Designing a nanobody against acetyl-CoA carboxylase

The surface this nanobody covers on acetyl-CoA carboxylase from Lactobacillaceae is a patch of strands, bordered by charged loops and helices. All structures and binding effects here are computed, and would need experiments to confirm them.

Target: MKNDADTIIERIEPLFKRVPRTMYHIQCVNNKYDQVYNFFFITQPQHKRPHSIPLHSVHTYDLGYLETVIKAIKQRTQLSIEFTGFMGQRWPVAQKEIQFKKRWDED

Starting nanobody: QVQLVESGGGLVQAGGSLRLSCVVSGSVSNIYSMGWYRQAPGKQRELVAAIFDDGDTLYVDSVKGRFTISKDNAKKTVYLQMNSLKPEDTADYFCNLLYYDGTTRFVWGQGTQVTVSS

In silico complex, binder last:
Amino acid sequence: MKNDADTIIERIEPLFKRVPRTMYHIQCVNNKYDQVYNFFFITQPQHKRPHSIPLHSVHTYDLGYLETVIKAIKQRTQLSIEFTGFMGQRWPVAQKEIQFKKRWDED
Amino acid sequence: QVQLVESGGGLVQAGGSLRLSCVVSGSVSNIYSMGWYRQAPGKQRELVAAIFDDGDTLYVDSVKGRFTISKDNAKKTVYLQMNSLKPEDTADYFCNLLYYDGTTRFVWGQGTQVTVSS
């Protein structure tokens, strides 16, 4: 409740129902226009469209700070995190290119 | 420029019912979903229910069977029918809209207070 990672994890808990044949993941979107990182919970039952549920906005628009949020989330969930809008960017501490998916519609 | 206006909150006795409404004003295309969240004093804002553009719905367990989300696309309005209200449902209720406008965005309404007395 006091920080961004706690807020995200707490909001995921009631949503992550572990329904069979359903894929779940977290999406982090770099909204460069509003200078905010938006987090979504993505659910996709087999043969259906993915549904996106807003979780939280990280208003500290700093990639080093975001890296700390991501590390804290990864320590507390096995859900994968999809990054959108980070093309060409690297994690400042890990010094690794941020895995990204093109603005979707290419798969 | 997109705004959400909630209405329908108020004071109600336990076991009673309320219907919340949320109207989208402004020019919006590519709506992905609308939903209701709530925030009780000293607690984080939490999802209550969502309705997606394909008509599917989602409810958190604490309201399932008691609350019903619905929409009227012509009026750009989402509703939350709240039945069998309990004191623990007391909260500020916020409408949420998820849409695409060059990026995926979501917006909040100002909230409408629901108070359930025992």
């Amino acid at each position: 409740m006091k920080n961004d990672a706690d807020t995200i994890i707490e909001r995921i808990e009631p949503l992550f129902k572990r329904v069979p044949r359903t894929m779940y993941h977290i999406q982090c979107v770099n909204n460069k226009y509003d200078q905010v990182y938006n987090f979504f919970f993505i659910t996709q039952p087999q043969h259906k469209r993915p549904h996106s549920i807003p979780l939280h906005s990280v208003h500290t628009y700093d990639l080093g700070y975001l890296e700390t949020v991501i590390k804290a989330i990864k320590q507390r969930t096995q859900l994968s995190i999809e990054f959108t809008g980070f093309m060409g960017q690297r994690w400042p501490v890990a010094q690794k290119e941020i895995q990204f998916k093109k603005r979707w519609d290419e798969d | 420029q997109v705004q959400l206006v909630e209405s329908g909150g108020g004071l109600v006795q336990a076991g009673g019912s309320l219907r919340l409404s949320c109207v989208v004003s402004g020019s919006v295309s590519n709506i992905y979903s609308m939903g209701w969240y709530r925030q009780a004093p000293g607690k984080q804002r939490e999802l209550v229910a969502a309705i997606f553009d394909d008509g599917d719905t989602l409810y958190v367990d604490s309201v399932k069977g008691r609350f019903t989300i619905s929409k009227d696309n012509a009026k750009k309005t989402v509703y939350l029918q709240m039945n069998s209200l309990k004191p623990e449902d007391t909260a500020d209720y916020f409408c949420n809209l998820l849409y695409y406008d060059g990026t995926t965005r979501f917006v909040w309404g100002q909230g409408t207070q629901v108070t359930v007395s025992s």

Numbering is sequential along each chain, not by an antibody scheme. Initially, the binder's CDR2 meets target K48, R49, H51 and I53, while CDR3 covers target Y33, D34, N38, F40, S52 and P54. Every swap is in the binder, and each mutant is compared with the parent, the best design so far.

1. What does D53P + L98Y + Y100I + F106N do? Result: It ranks far worse. No reliable pose emerges. In the parent, binder D53 pairs with target R49, while L98 and F106 rest on target F40 and P54. Removing that charge and reshaping the hydrophobic patch could both hurt, but their effects cannot be separated.

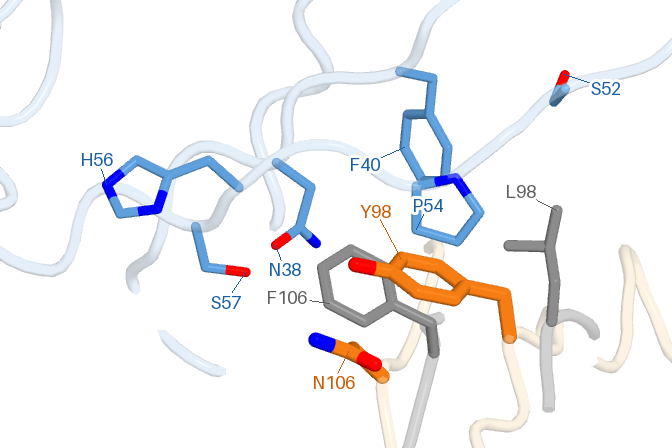
L98Y and F106N near target N38, F40 and P54, with old side chains gray, new ones orange and target residues blue. Each close-up shows one of several predicted models, with close polar atoms joined by dashes; only those that persist from model to model count as bonds in the text.

2. How does T104S + R105K in CDR3 fare? Result: It is predicted to be tolerated, and the parent stays. Serine still lies against target F40, and lysine keeps the salt bridge to target D34. These conservative swaps seem to preserve the relevant chemistry, although added contacts elsewhere bring no clear benefit.

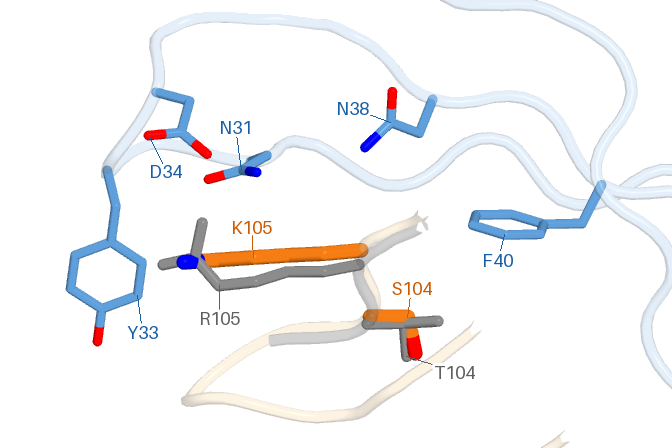
T104S and R105K beside target Y33, D34 and F40.

3. What follows from Y32T + F52L + L58P + Y100W? Result: Predicted binding is much weaker. The complex cannot be modelled with confidence. Binder F52 had covered target H51 and I53, with L58 also against I53. Losing the aromatic ring may matter, as may a proline constraining the CDR2 backbone, but neither is tested alone.

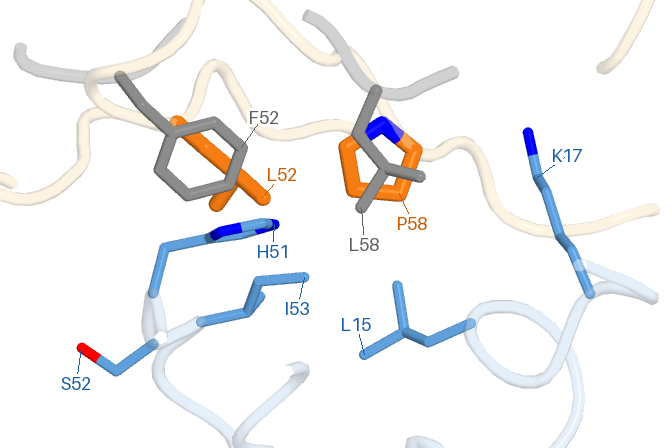
F52L and L58P near target H51, S52 and I53.

4. How does L58Y + L98V + T104M + F106N compare? Result: It is far inferior by the score. Its placement is uncertain. Binder L98, T104 and F106 all touched target F40, so much of that patch changes at once, along with L58's contact to target I53. No single swap can be blamed.

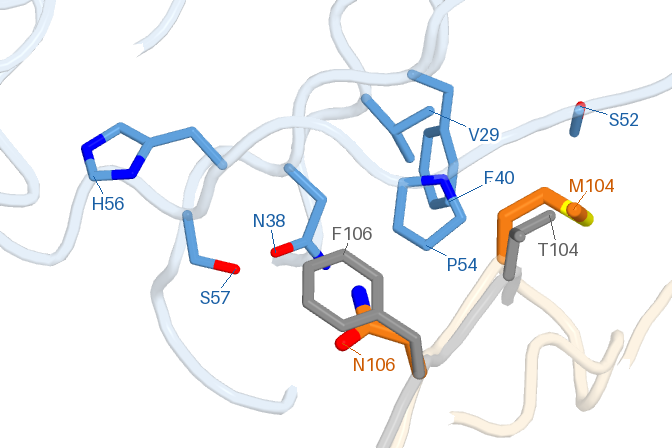
T104M and F106N around target N38, F40 and P54.

5. What is the effect of D54I alone? Result: It is predicted to be severely damaging. No dependable pose remains. Binder D54, in CDR2, lay against target H51 and hydrogen-bonded to it. Isoleucine's side chain cannot make that bond, and its branching may also suit the loop poorly.

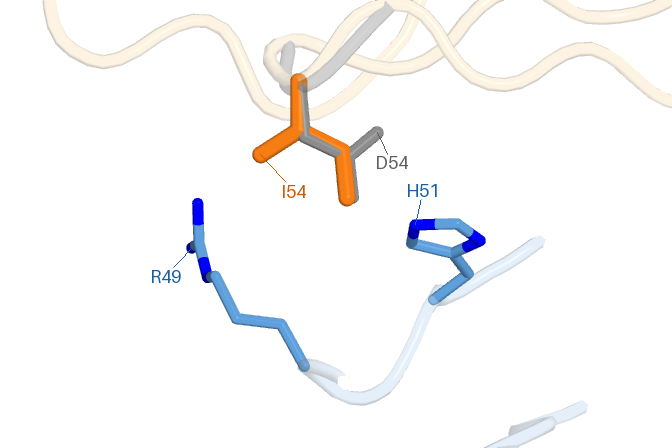
D54I, laid onto the parent's pose, beside target R49 and H51.

6. What happens with D53N + D54G + Y100H + R105Y? Result: The mutant ranks much worse. Its position on the target is unresolved. The swaps remove the binder side chains that paired with target R49, H51 and D34. Losing D54 again is a plausible cause, though the lost salt bridges may contribute.

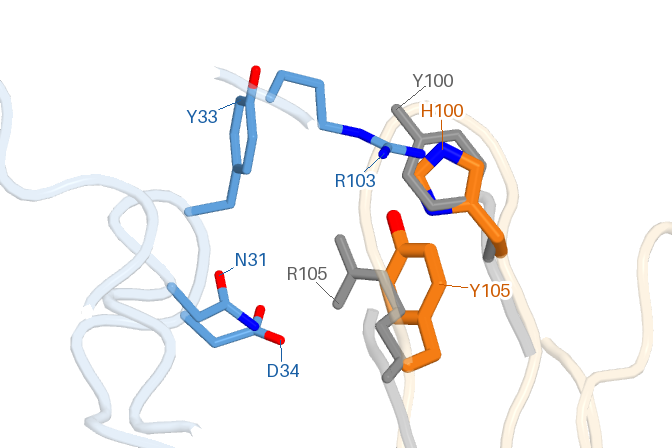
R105Y and Y100H, laid onto the parent's pose, near target Y33, D34 and R103.

7. Where does F52W + L58V + Y100R + T103V lead? Result: It is predicted to improve binding and becomes the parent. Binder W52 still covers target H51 and I53, and adds a hydrogen bond to the backbone of target S52, something phenylalanine's ring cannot do. Binder V103 reaches target N31 as well as Y33. Meanwhile V58 lets go of target I53, R100 only grazes target D107, and framework hydrogen bonds to target P54 and R11 disappear. Positions 52 and 103 are plausible sources of the gain, but neither is isolated.

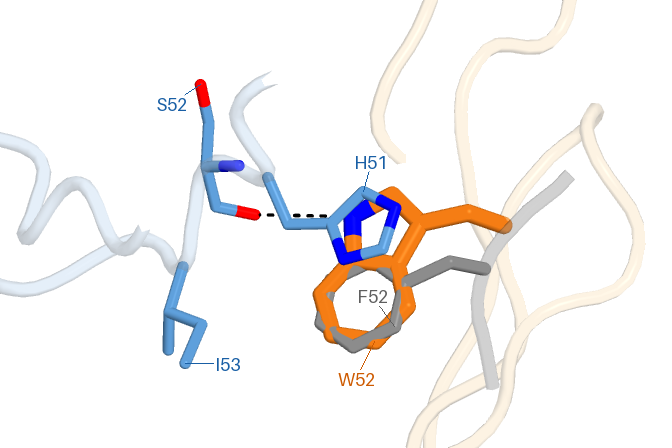
F52W against target H51, S52 and I53.

8. What does S33R + L98H + G102D + R105Q bring? Result: It is predicted to impair binding greatly. No convincing complex forms in the model. Histidine puts a polar ring where binder L98 met target F40 and P54, and glutamine gives up the salt bridge to target D34. Larger charged residues at binder 33 and 102 might also crowd the interface.

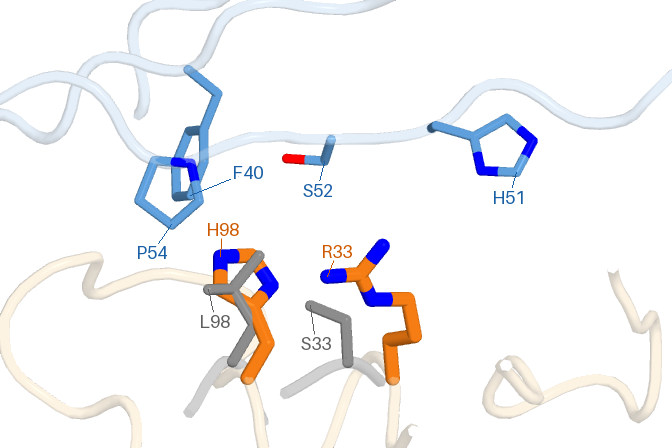
L98H and S33R near target F40, H51, S52 and P54.

9. How does the single CDR3 swap F106T perform? Result: It ranks better and is carried forward. Phenylalanine lay against target N38, F40 and P54, whereas threonine only brushes N38, P54 and S57. Binder Y37, V103 and W108 gain packing on target I53, V29 and P54, respectively. The smaller residue may let its neighbours settle closer. The setbacks with F106N involved other swaps, so they do not show that the ring is needed.

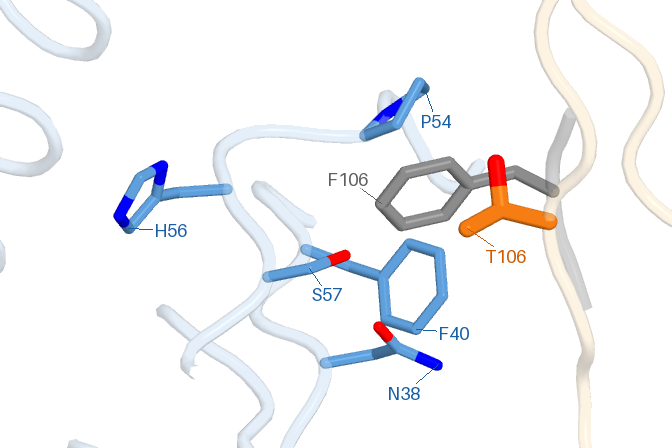
F106T near target N38, F40, P54 and S57.

10. What comes of Y32N + D56E + T104V + R105T? Result: Predicted binding is far weaker. The pose is unreliable. In the parent, binder Y32 hydrogen-bonds to the backbone of target P50 and S52, D56 pairs with target K48, T104 touches target F40, and R105 pairs with target D34. Any of these may be disturbed, and the cause remains open.

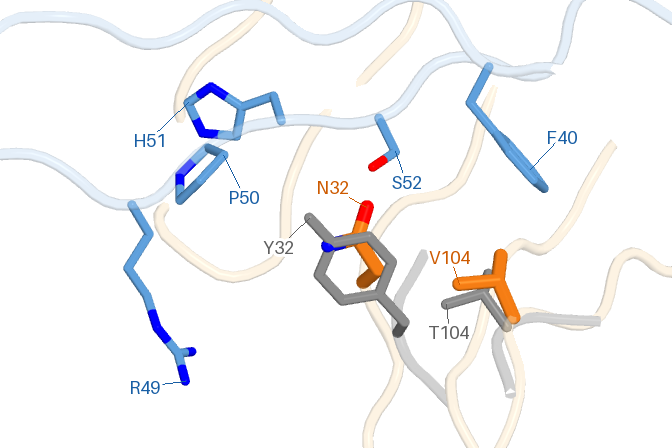
T104V and Y32N near target F40, P50 and S52.

11. What do the CDR3 swaps L98V + D101R do? Result: The pair is predicted to be advantageous and joins the parent. Valine keeps the hydrophobic contact with target F40 and P54 while giving up S52, and binder T106 now reaches F40. Arginine, like the aspartate before it, just skims target Y33. Binder D61 loses its salt bridge to target K17. Closer packing around F40 may help, but the credit cannot be divided. L98V also appeared in mutant 4, so its companions evidently matter.

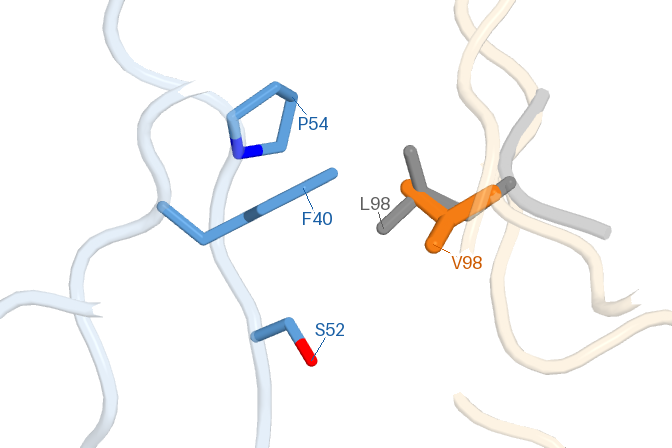
L98V beside target F40, S52 and P54.

12. How does N96M + G102Y + V103I + T104Q in CDR3 rank? Result: It ranks worse. Binder Q104 adds hydrogen bonds to target Q27 and S52, and M96 leans on target P54. However, I103 loses target V29 and N31, Y102 finds no steady partner, V98 leaves target F40, and Y37 stops packing against target I53 and P54. The bulkier side chains may displace packing worth more than the new bonds.

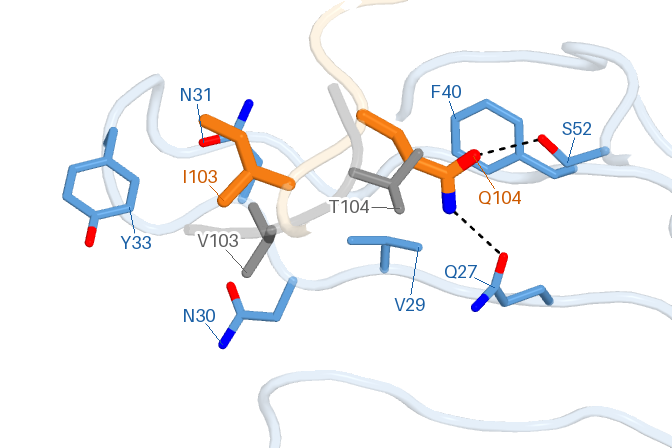
T104Q and V103I among target Q27, V29, N31, Y33 and F40.

13. What about N96S by itself? Result: It is greatly inferior by the score. Both side chains make only glancing contact with target P54, so the direct contacts do not explain the drop. As in the mutant carrying N96M, binder Y37 trades its packing on target I53 and P54 for a backbone hydrogen bond, and binder 103 loses target V29. Asparagine may help position these residues.

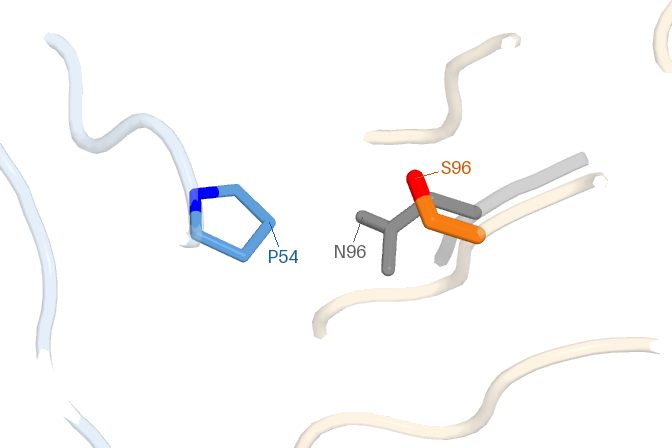
N96S next to target P54.

14. What does Y32E in CDR1 change? Result: Predicted binding is stronger, making this the new parent. Tyrosine hydrogen-bonded to the backbone of target P50 and rested on H51 and S52, while glutamate hardly reaches S52. Elsewhere, binder D54 gains packing on target H51, and binder R100 on target R103. Removing the ring may allow a slight reseating, but the contacts do not clearly explain the gain.

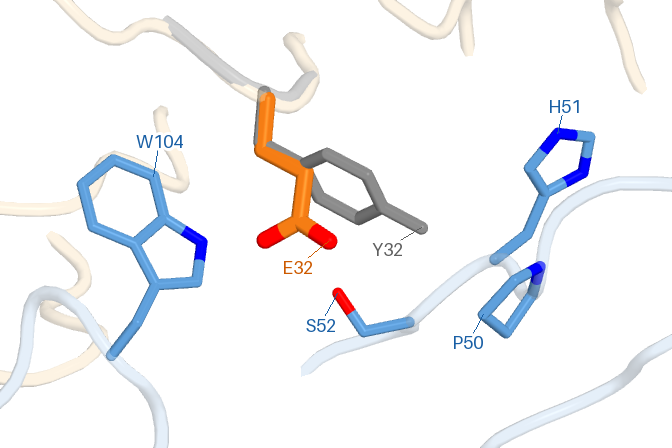
Y32E near target P50, H51 and S52.

15. How does G102I + V103L in CDR3 fare? Result: The pair is predicted to be very damaging. Binder I102 takes up contact with target Y33, while L103 loses it and retains V29 and N31. Binder R45 loses target R11 and L55, and D54 no longer packs against target H51. Extra bulk or the loss of glycine's flexibility may shift the whole binder.

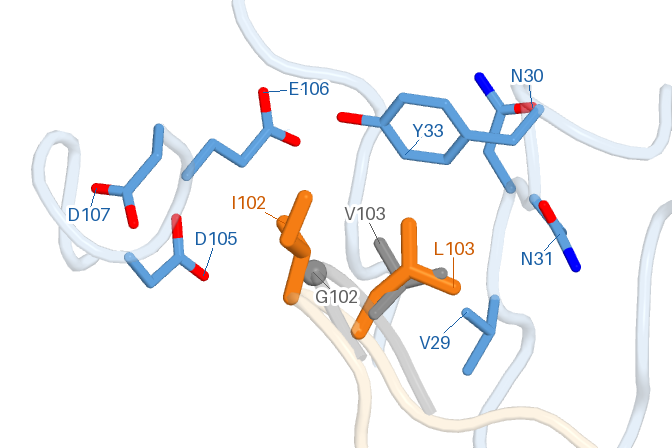
V103L and G102I near target V29, N31 and Y33.

16. What is the effect of T104L? Result: Predicted binding is essentially unchanged, so the parent stays. Leucine lies on target F40 as threonine did, and binder D54 gains contact with target R49. Together with the serine in mutant 2, this suggests some freedom in size and polarity at binder 104.

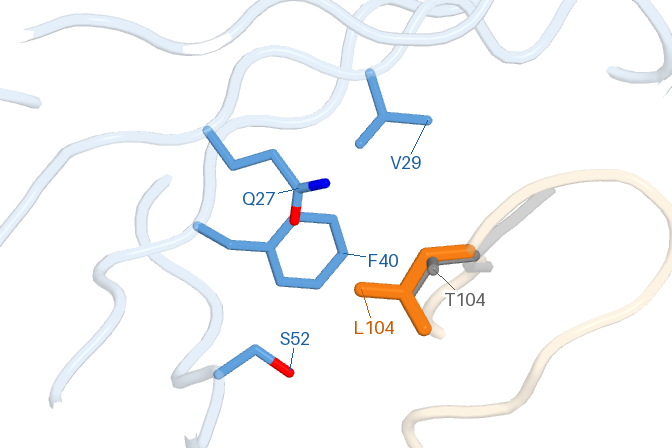
T104L near target Q27, V29, F40 and S52.

The best design is mutant 14, which carries Y32E + F52W + L58V + L98V + Y100R + D101R + T103V + F106T. It ranks far better than the start, and its interface is predicted with confidence.

Final nanobody: QVQLVESGGGLVQAGGSLRLSCVVSGSVSNIESMGWYRQAPGKQRELVAAIWDDGDTVYVDSVKGRFTISKDNAKKTVYLQMNSLKPEDTADYFCNLVYRRGVTRTVWGQGTQVTVSS

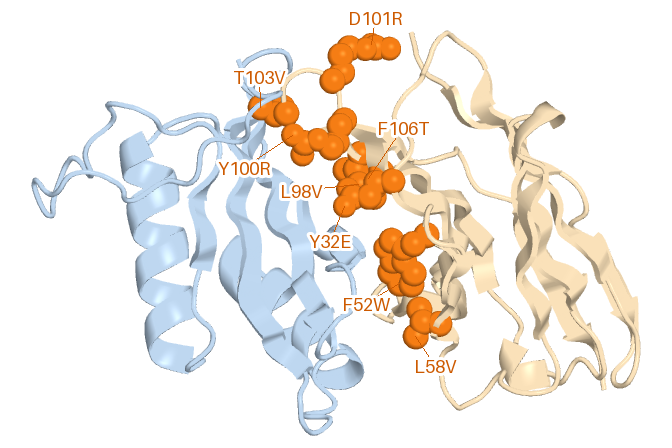
The final complex, with the target pale blue, the binder pale orange and side chains that differ from the start as orange spheres.

The predictions favor an acidic CDR2 against the target's basic loop: binder D53 facing target R49, D56 facing K48, and D54 hydrogen-bonding to H51. Beside them, binder W52 covers target H51 and I53 and bonds to the backbone of S52. Around target F40, they favor compact side chains such as binder V98 and T106, with some latitude at 104 and with framework Y37 and W108 resting on target P54. Binder V103 spans target V29, N31 and Y33, and binder R100 pairs with target D105. Glutamate is preferred to tyrosine at binder 32, despite making less contact.

The clearest swaps to avoid are D54I and N96S, each predicted to be very damaging alone. Enlarging binder 102 and 103 together and removing the positive charge at binder 105 are also disfavored, although those changes were only tried in combinations.